Biochemist: The starting design is a nanobody against a Sec20 family protein from flowering plants (Mesangiospermae).

Target: MDGVTQAVENLKKEWGQAVSQLDENITAIESCGKTGKGTEEANYLPRLNGSAQDALQLLKSLQFQLDLLAQQLPTFDEVQSGQATLKSWDEQYKKLRISLRNANL

Nanobody: QVQLQESGGGLVQPGGSLRLSCAASGLISSISVMSWYRQAPGKERELVATTFLQFDATQYADSVKGRFTISRDNAKNTVSLQMNSLKPEDTAVYYCNLNTVRRARLYDYWGQGTQVTVSS

Folding the sequences together gives this model.
Amino acid sequence: MDGVTQAVENLKKEWGQAVSQLDENITAIESCGKTGKGTEEANYLPRLNGSAQDALQLLKSLQFQLDLLAQQLPTFDEVQSGQATLKSWDEQYKKLRISLRNANL
Amino acid sequence: QVQLQESGGGLVQPGGSLRLSCAASGLISSISVMSWYRQAPGKERELVATTFLQFDATQYADSVKGRFTISRDNAKNTVSLQMNSLKPEDTAVYYCNLNTVRRARLYDYWGQGTQVTVSS
């Protein structure tokens, strides 16, 4: 079993879960902005934004880890696939960061 | 929850060697990276060397390549940093860092730091 290949697949799984959490946070922030509720909503938004920032930090960490691991993959095709994934993750990260900012406007 | 214990710092002359060690205790996932960072007086903390705890996937800062070697003891969740050909500019507090991911959460742990001084 190639441990590096398994680690890359684990990173991809964690990426998907982190993106899903961030999407949920962004949707929730958008909903709170529309309703404008009282004291509980005020505390809720800081917690949602904190969770969203945590997810963004996790995405950055996963990018760093994939960059570290991808060069160690056993075949040329796998290394190339890892580099393509990194590019896709960078594009996705940028879009999510913008979406979070817009949700808070 | 996770504790990091560093050792091995000290005073050494230019050209000398030191070996730092960092042991992690607690719950650690398969997505775990241990790193050494350093911070010289008046400077920002910088990455020196990094490795996956479970895999031979490493990276070094350009300034230490060929002189420093990070190594692992997976049975003990320990990493070491062998520092050879030390220079005065390597003087800093060296920090061990564990970055572990579990269930879409990032856990980031830091050691207390160990002083390395390279002086004539």
């Amino acid at each position: 079993m190639d441990g590096v290949t398994q680690a890359v697949e684990n990173l991809k799984k964690e990426w998907g879960q982190a993106v899903s959490q961030l999407d949920e946070n962004i949707t929730a922030i958008e909903s709170c902005g529309k309703t404008g509720k009282g004291t509980e909503e005020a505390n809720y938004l800081p917690r949602l934004n904190g969770s969203a920032q945590d997810a963004l930090q996790l995405l950055k960490s996963l990018q760093f880890q994939l960059d570290l691991l991808a060069q160690q993959l056993p075949t040329f095709d796998e290394v190339q696939s890892g580099q393509a994934t990194l590019k896709s993750w960078d594009e996705q990260y940028k879009k999510l960061r913008i979406s979070l900012r817009n949700a808070n406007l | 929850q996770v504790q990091l214990q560093e050792s091995g710092g000290g005073l050494v002359q230019p050209g000398g060697s030191l070996r730092l060690s960092c042991a992690a205790s607690g719950l650690i996932s398969s997505i775990s990276v241990m790193s050494w960072y350093r911070q010289a007086p008046g400077k920002e903390r910088e990455l020196v060397a990094t490795t996956f705890l479970q895999f031979d996937a490493t990276q070094y800062a350009d300034s230490v390549k060929g002189r420093f070697t990070i190594s692992r003891d997976n049975a003990k969740n320990t990493v070491s940093l062998q520092m050879n050909s030390l220079k005065p500019e390597d003087t800093a507090v060296y920090y061990c860092n564990l970055n572990t991911v579990r269930r879409a959460r990032l856990y980031d742990y830091w050691g207390q730091g160990t002083q390395v001084t390279v002086s004539s």

How does it sit?

Structural biologist: Against the target's helices. Numbering sequentially, not by antibody convention, CDR1 rests Ile31 on target Asn10 and Leu11, and Val33 on Gln65. CDR2 lays Phe52 across target Gln65, Leu68 and Leu69, and Phe55 over Gly3 and Ala7. CDR3 covers the area around target Glu14, Leu58 and Ser61. Every structure and binding effect here is computed, not measured.

Biochemist: What does L106F do in CDR3?

Structural biologist: Predicted binding is greatly reduced. Leu106 lies against target Ser61, whereas the mutant has no reliable pose. A rigid aromatic ring may fit poorly there.

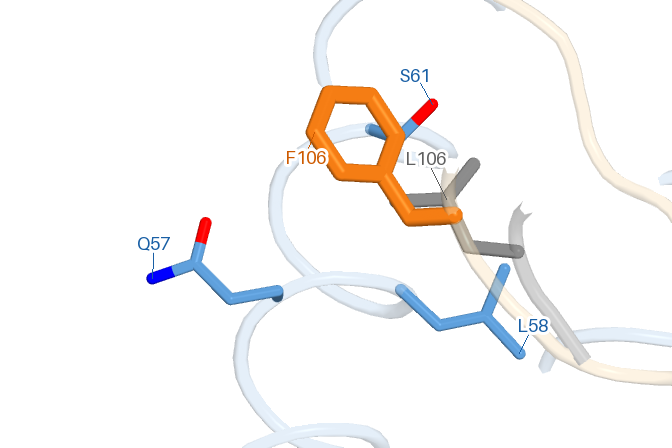
L106F beside target Gln57, Leu58 and Ser61, with the old side chain gray, the new orange and target residues blue. The close-ups each come from a single predicted structure, whose polar contacts are dashed; a bond that most other predictions lack is treated as absent in the text.

Biochemist: And D56E with A57T, in CDR2?

Structural biologist: A large predicted loss. Both original residues graze target Gln72, and Ala57 also brushes Leu68 and Leu69. The mutant cannot be placed confidently, which such faint contacts don't explain.

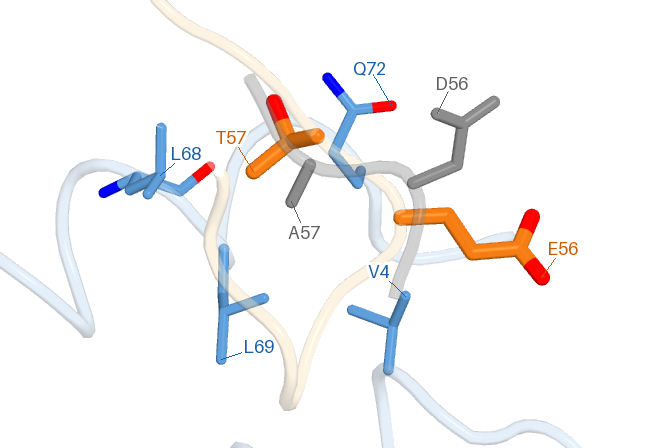
D56E and A57T, overlaid on the baseline pose, near target Leu68, Leu69 and Gln72.

Biochemist: What about V33A in CDR1 with N99K in CDR3?

Structural biologist: It underperforms badly in silico, with no dependable pose. Val33 meets target Gln65, and Asn99 hydrogen-bonds to target Ser61. Alanine offers less surface and lysine adds length and charge, so either could be responsible.

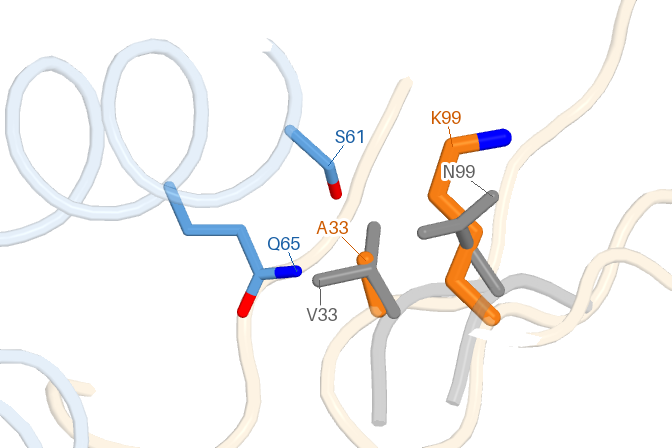
V33A and N99K, overlaid on the baseline pose, with target Ser61 and Gln65.

Biochemist: S30T with V33E, both in CDR1?

Structural biologist: Predicted affinity is far lower, and placement is uncertain. Ser30 only skims target Asn10. Putting a charge where Val33 covers target Gln65 may be costly, though that substitution isn't isolated.

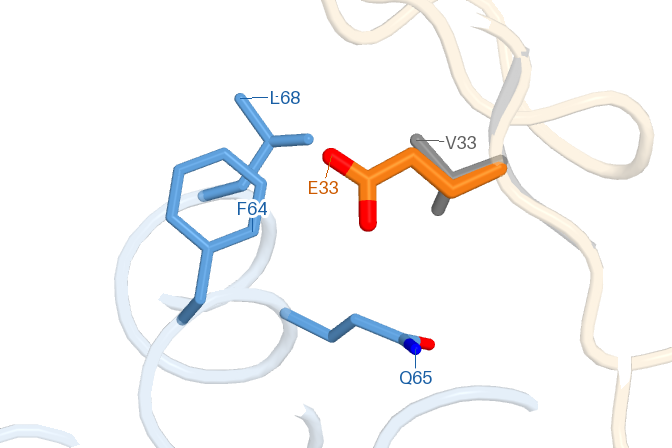
V33E, overlaid on the baseline pose, with target Phe64, Gln65 and Leu68.

Biochemist: How about V33M, with T58I in CDR2?

Structural biologist: Predicted binding is improved, making this the baseline, the design subsequent mutants build on. Met33 keeps target Gln65 and reaches Phe64, which binder Gln59 now meets too. Position 58 loses its faint touch on target Leu68. Methionine's flexible, nonpolar reach plausibly suits the aromatic ring, but the substitutions share the credit.

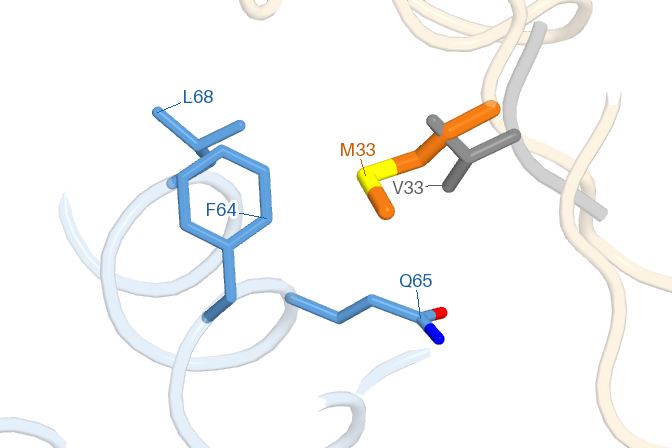
V33M with target Phe64, Gln65 and Leu68.

Biochemist: F55Y in CDR2 with A104L in CDR3?

Structural biologist: The pair is predicted to be very damaging. In the baseline, Phe55 covers target Gly3, Val4, Ala7 and Leu69, while Ala104 touches target Gln17 and hydrogen-bonds through its backbone to Glu14. Both replacements add bulk, but no trustworthy pose emerges to show the cause.

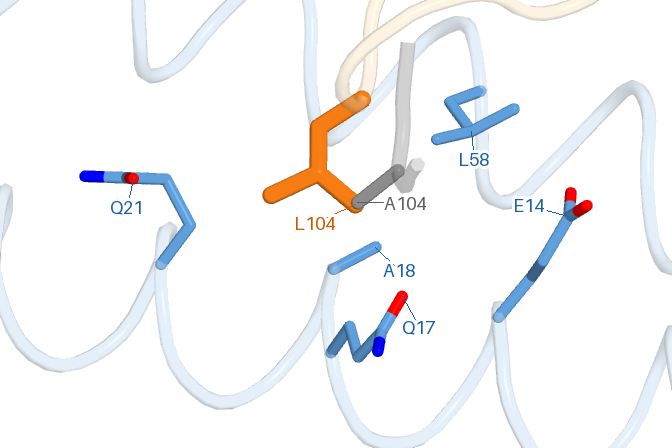
A104L with target Glu14, Gln17 and Leu58.

Biochemist: And A57G in CDR2 with R103L in CDR3?

Structural biologist: Predicted binding is sharply reduced. Gly57 gives up alanine's contact with target Leu68, while Leu103 retains arginine's backbone hydrogen bond to target Glu14. Lost packing, a looser loop or removal of positive charge near that glutamate could each contribute.

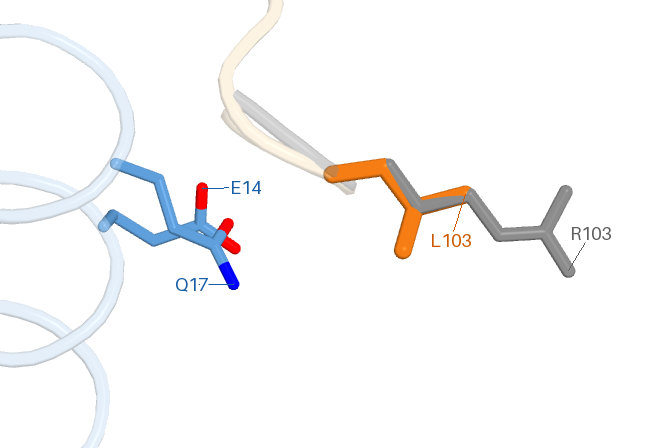
R103L with target Glu14 and Gln17.

Biochemist: What does A104L do alone?

Structural biologist: It underperforms in silico. Leucine keeps target Gln17 and reaches Leu58, but the backbone hydrogen bonds from binder positions 103 and 104 to Glu14 disappear. Binder Val101 also loses its packing against Glu14 and Leu62. The larger side chain seems to unseat this loop arrangement.

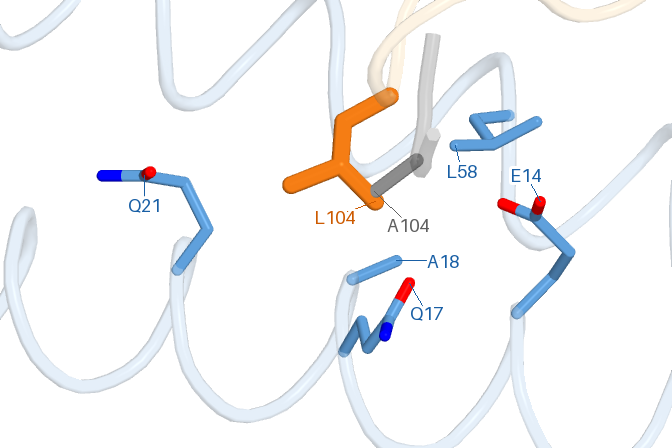
A104L among target Glu14, Gln17, Ala18, Gln21 and Leu58.

Biochemist: F55H with L106M, in CDR2 and CDR3?

Structural biologist: A heavy predicted loss, without a credible pose. Histidine brings polarity to Phe55's largely nonpolar patch, and methionine replaces a branched leucine seated on target Gln57, Leu58 and Ser61. Their effects can't be separated.

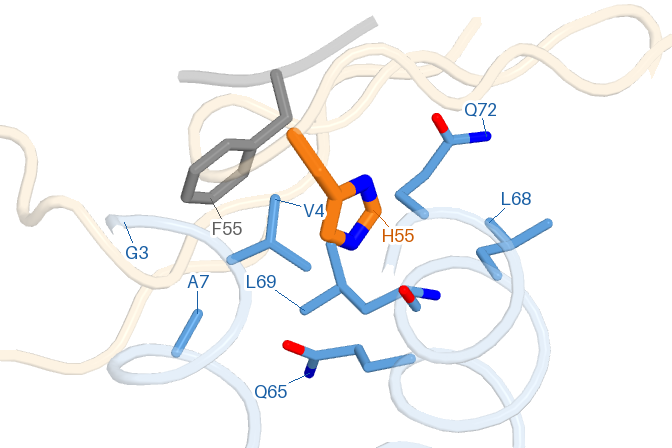
F55H, overlaid on the baseline pose, near target Gly3, Val4, Ala7 and Leu69.

Biochemist: What of I31V in CDR1 with D56Y in CDR2?

Structural biologist: Predicted affinity is lower. Ile31 sits against target Ala7 in this baseline, whereas valine merely brushes Asn10 and Gln65. Position 56 grazes target Gln72 either way, so shortening residue 31 is the likelier cause.

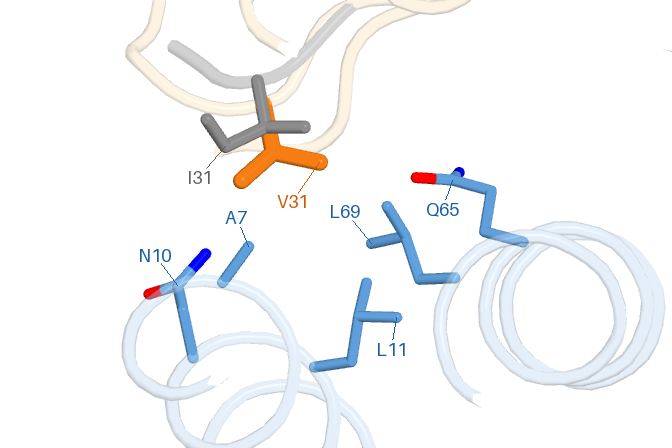
I31V with target Ala7, Asn10, Leu11 and Gln65.

Biochemist: A57Y with R103N, in CDR2 and CDR3?

Structural biologist: That mutant strongly underperforms in silico and has no convincing placement. Tyrosine may crowd target Leu68 where Ala57 fits, while asparagine removes the charge of Arg103, whose backbone bonds to target Glu14.

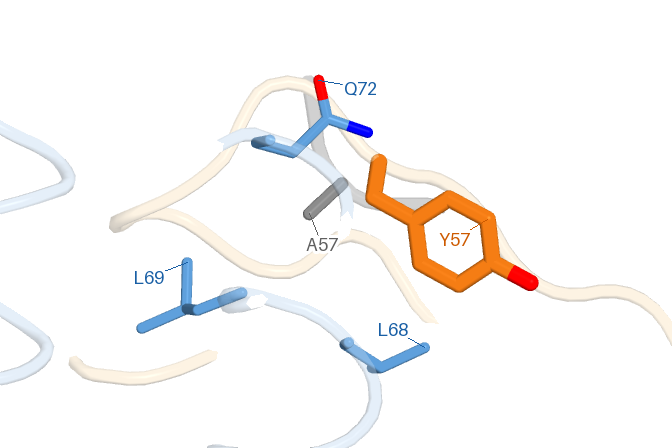
A57Y, overlaid on the baseline pose, with target Leu68, Leu69 and Gln72.

Biochemist: And F52L with F55Y, both in CDR2?

Structural biologist: A predicted gain, and both join the baseline. Leu52 keeps target Gln65 and Leu69 but releases Leu68. Tyr55 trades target Ala7 for Gln72, a polar neighbor that may suit its hydroxyl. Binder Gln54 now hydrogen-bonds to Ala7's backbone, and Ile31 moves from Ala7 to target Asn10 and Leu11. In CDR3, Val101 leaves target Leu62 and Arg103 loses its bond to Glu14.

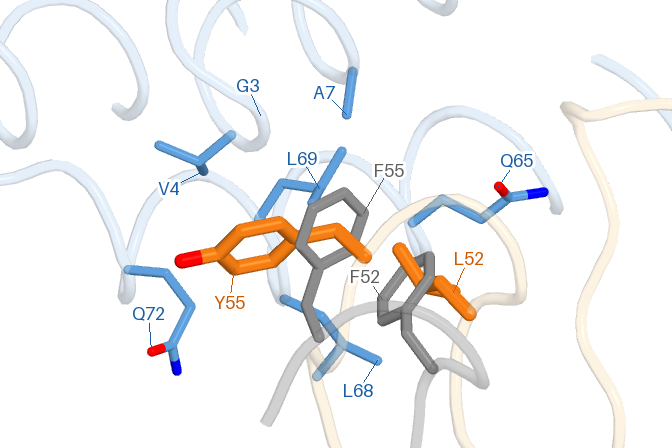
F52L and F55Y with target Ala7, Gln65, Leu68, Leu69 and Gln72.

Biochemist: What does I31T do in CDR1?

Structural biologist: Predicted affinity is much lower. Isoleucine's packing on target Asn10 and Leu11 gives way to glancing contacts with Leu11, Leu62 and Gln65. The pose shifts, separating binder Met33 from Gln65 and binder Gln54 from Ala7. Threonine is probably too small and polar to anchor this loop.

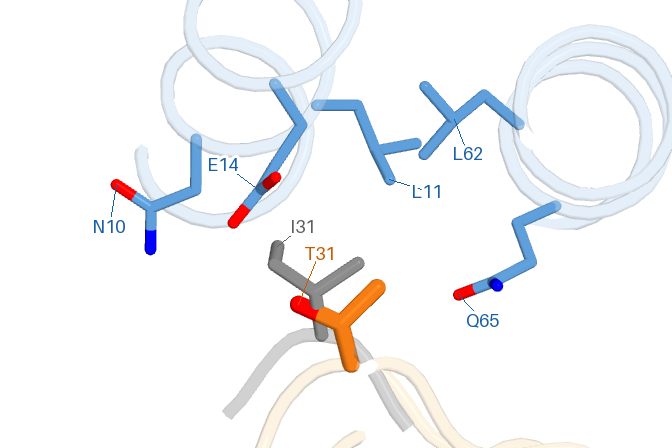
I31T with target Asn10, Leu11, Leu62 and Gln65.

Biochemist: What about A104L in CDR3 on this baseline?

Structural biologist: Here it is predicted to be advantageous, and it is kept. Ala104 by now only skims the target, whereas leucine settles against Gln17, Ala18, Gln21 and Leu58. Binder Arg105 gains contact with Asp54, though Val101 leaves target Glu14. The backbone bonds to Glu14 are already gone, so leucine presumably adds packing without its earlier cost.

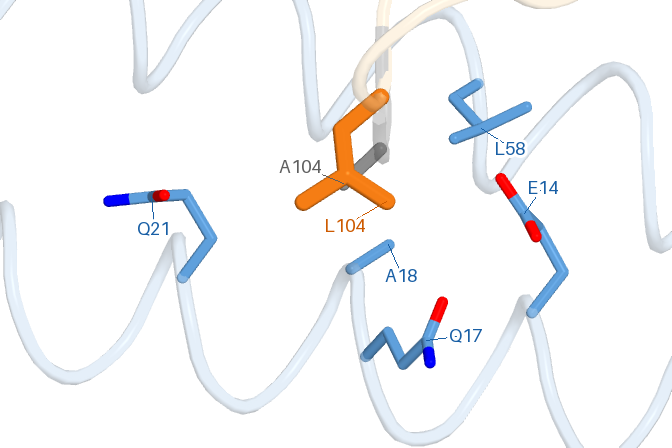
A104L beside target Gln17, Ala18, Gln21 and Leu58.

Biochemist: I31N in CDR1 with R105H in CDR3?

Structural biologist: A large predicted loss. Ile31 rests on target Leu11 and Glu14, but asparagine only grazes Glu14 and Gln65. His105 drops target Asp54, whose charge should favor arginine. Binder Met33 and Gln54 also lose contacts, and new packing by Leu52 and Tyr55 apparently can't compensate.

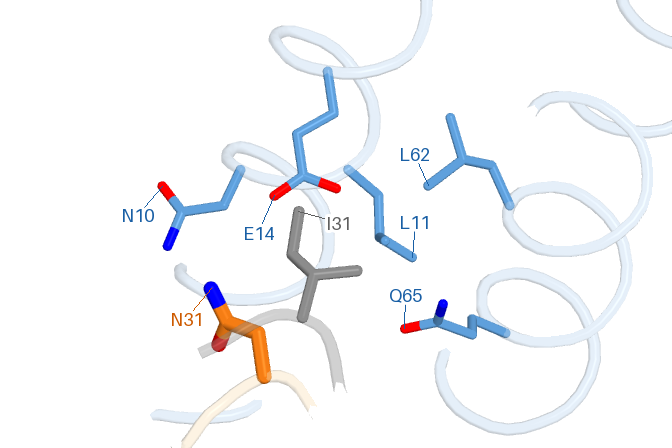
I31N with target Leu11, Glu14 and Gln65.

Biochemist: Y55L in CDR2 with L106I in CDR3?

Structural biologist: Predicted binding is severely reduced. Leu55 keeps target Gly3, Val4 and Leu69 but misses Gln72. Binder Gln54 loses a hydrogen bond to Asn10, and binder Ala57 loses Leu69. Ile106 retains leucine's partners, so the missing tyrosine is the more visible suspect, though unproven.

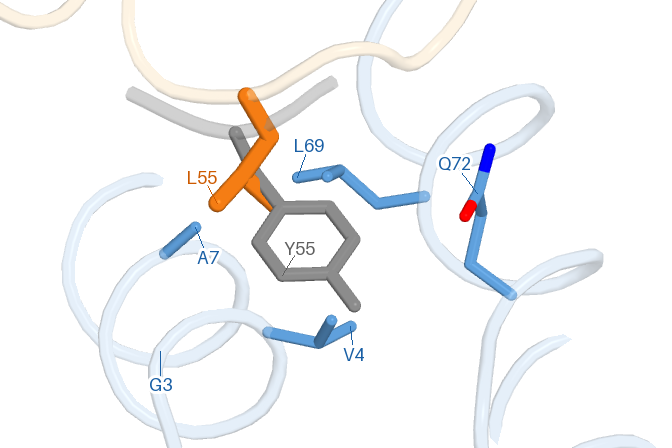
Y55L with target Gly3, Val4, Leu69 and Gln72.

Biochemist: Which design comes out best?

Structural biologist: The one carrying V33M, F52L, F55Y, T58I and A104L, which far outperforms the start in silico and has a confidently modelled interface.

Its sequence: QVQLQESGGGLVQPGGSLRLSCAASGLISSISMMSWYRQAPGKERELVATTLLQYDAIQYADSVKGRFTISRDNAKNTVSLQMNSLKPEDTAVYYCNLNTVRRLRLYDYWGQGTQVTVSS

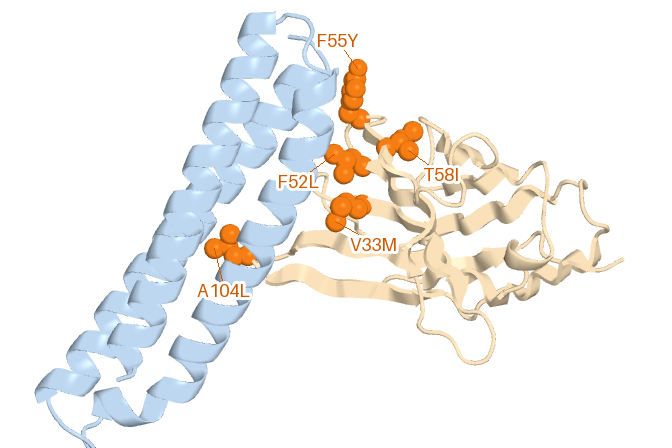
The final complex, with target pale blue, binder pale orange and side chains differing from the start as orange spheres.

Biochemist: So what does this target want from a binder?

Structural biologist: The predictions favor mostly nonpolar packing from all three loops. In CDR1, that means isoleucine at 31 against target Leu11 and a long, uncharged Met33 reaching Phe64. In CDR2, they favor Leu52 and aromatic Tyr55 around target Leu69, a small Ala57, and polar Gln54 bonding to target Asn10. In CDR3, leucines at 104 and 106 meet target Leu58, with Arg105 beside target Asp54.

Context matters: Tyr55 and Leu104 together are predicted to be damaging with Phe52, yet belong to the best design with Leu52. The predictions argue against smaller or polar residues at 31 and phenylalanine at 106. Less certainly, because those substitutions come in pairs, they disfavor alanine or glutamate at 33, histidine or leucine at 55, and replacing Ala57 or Arg103.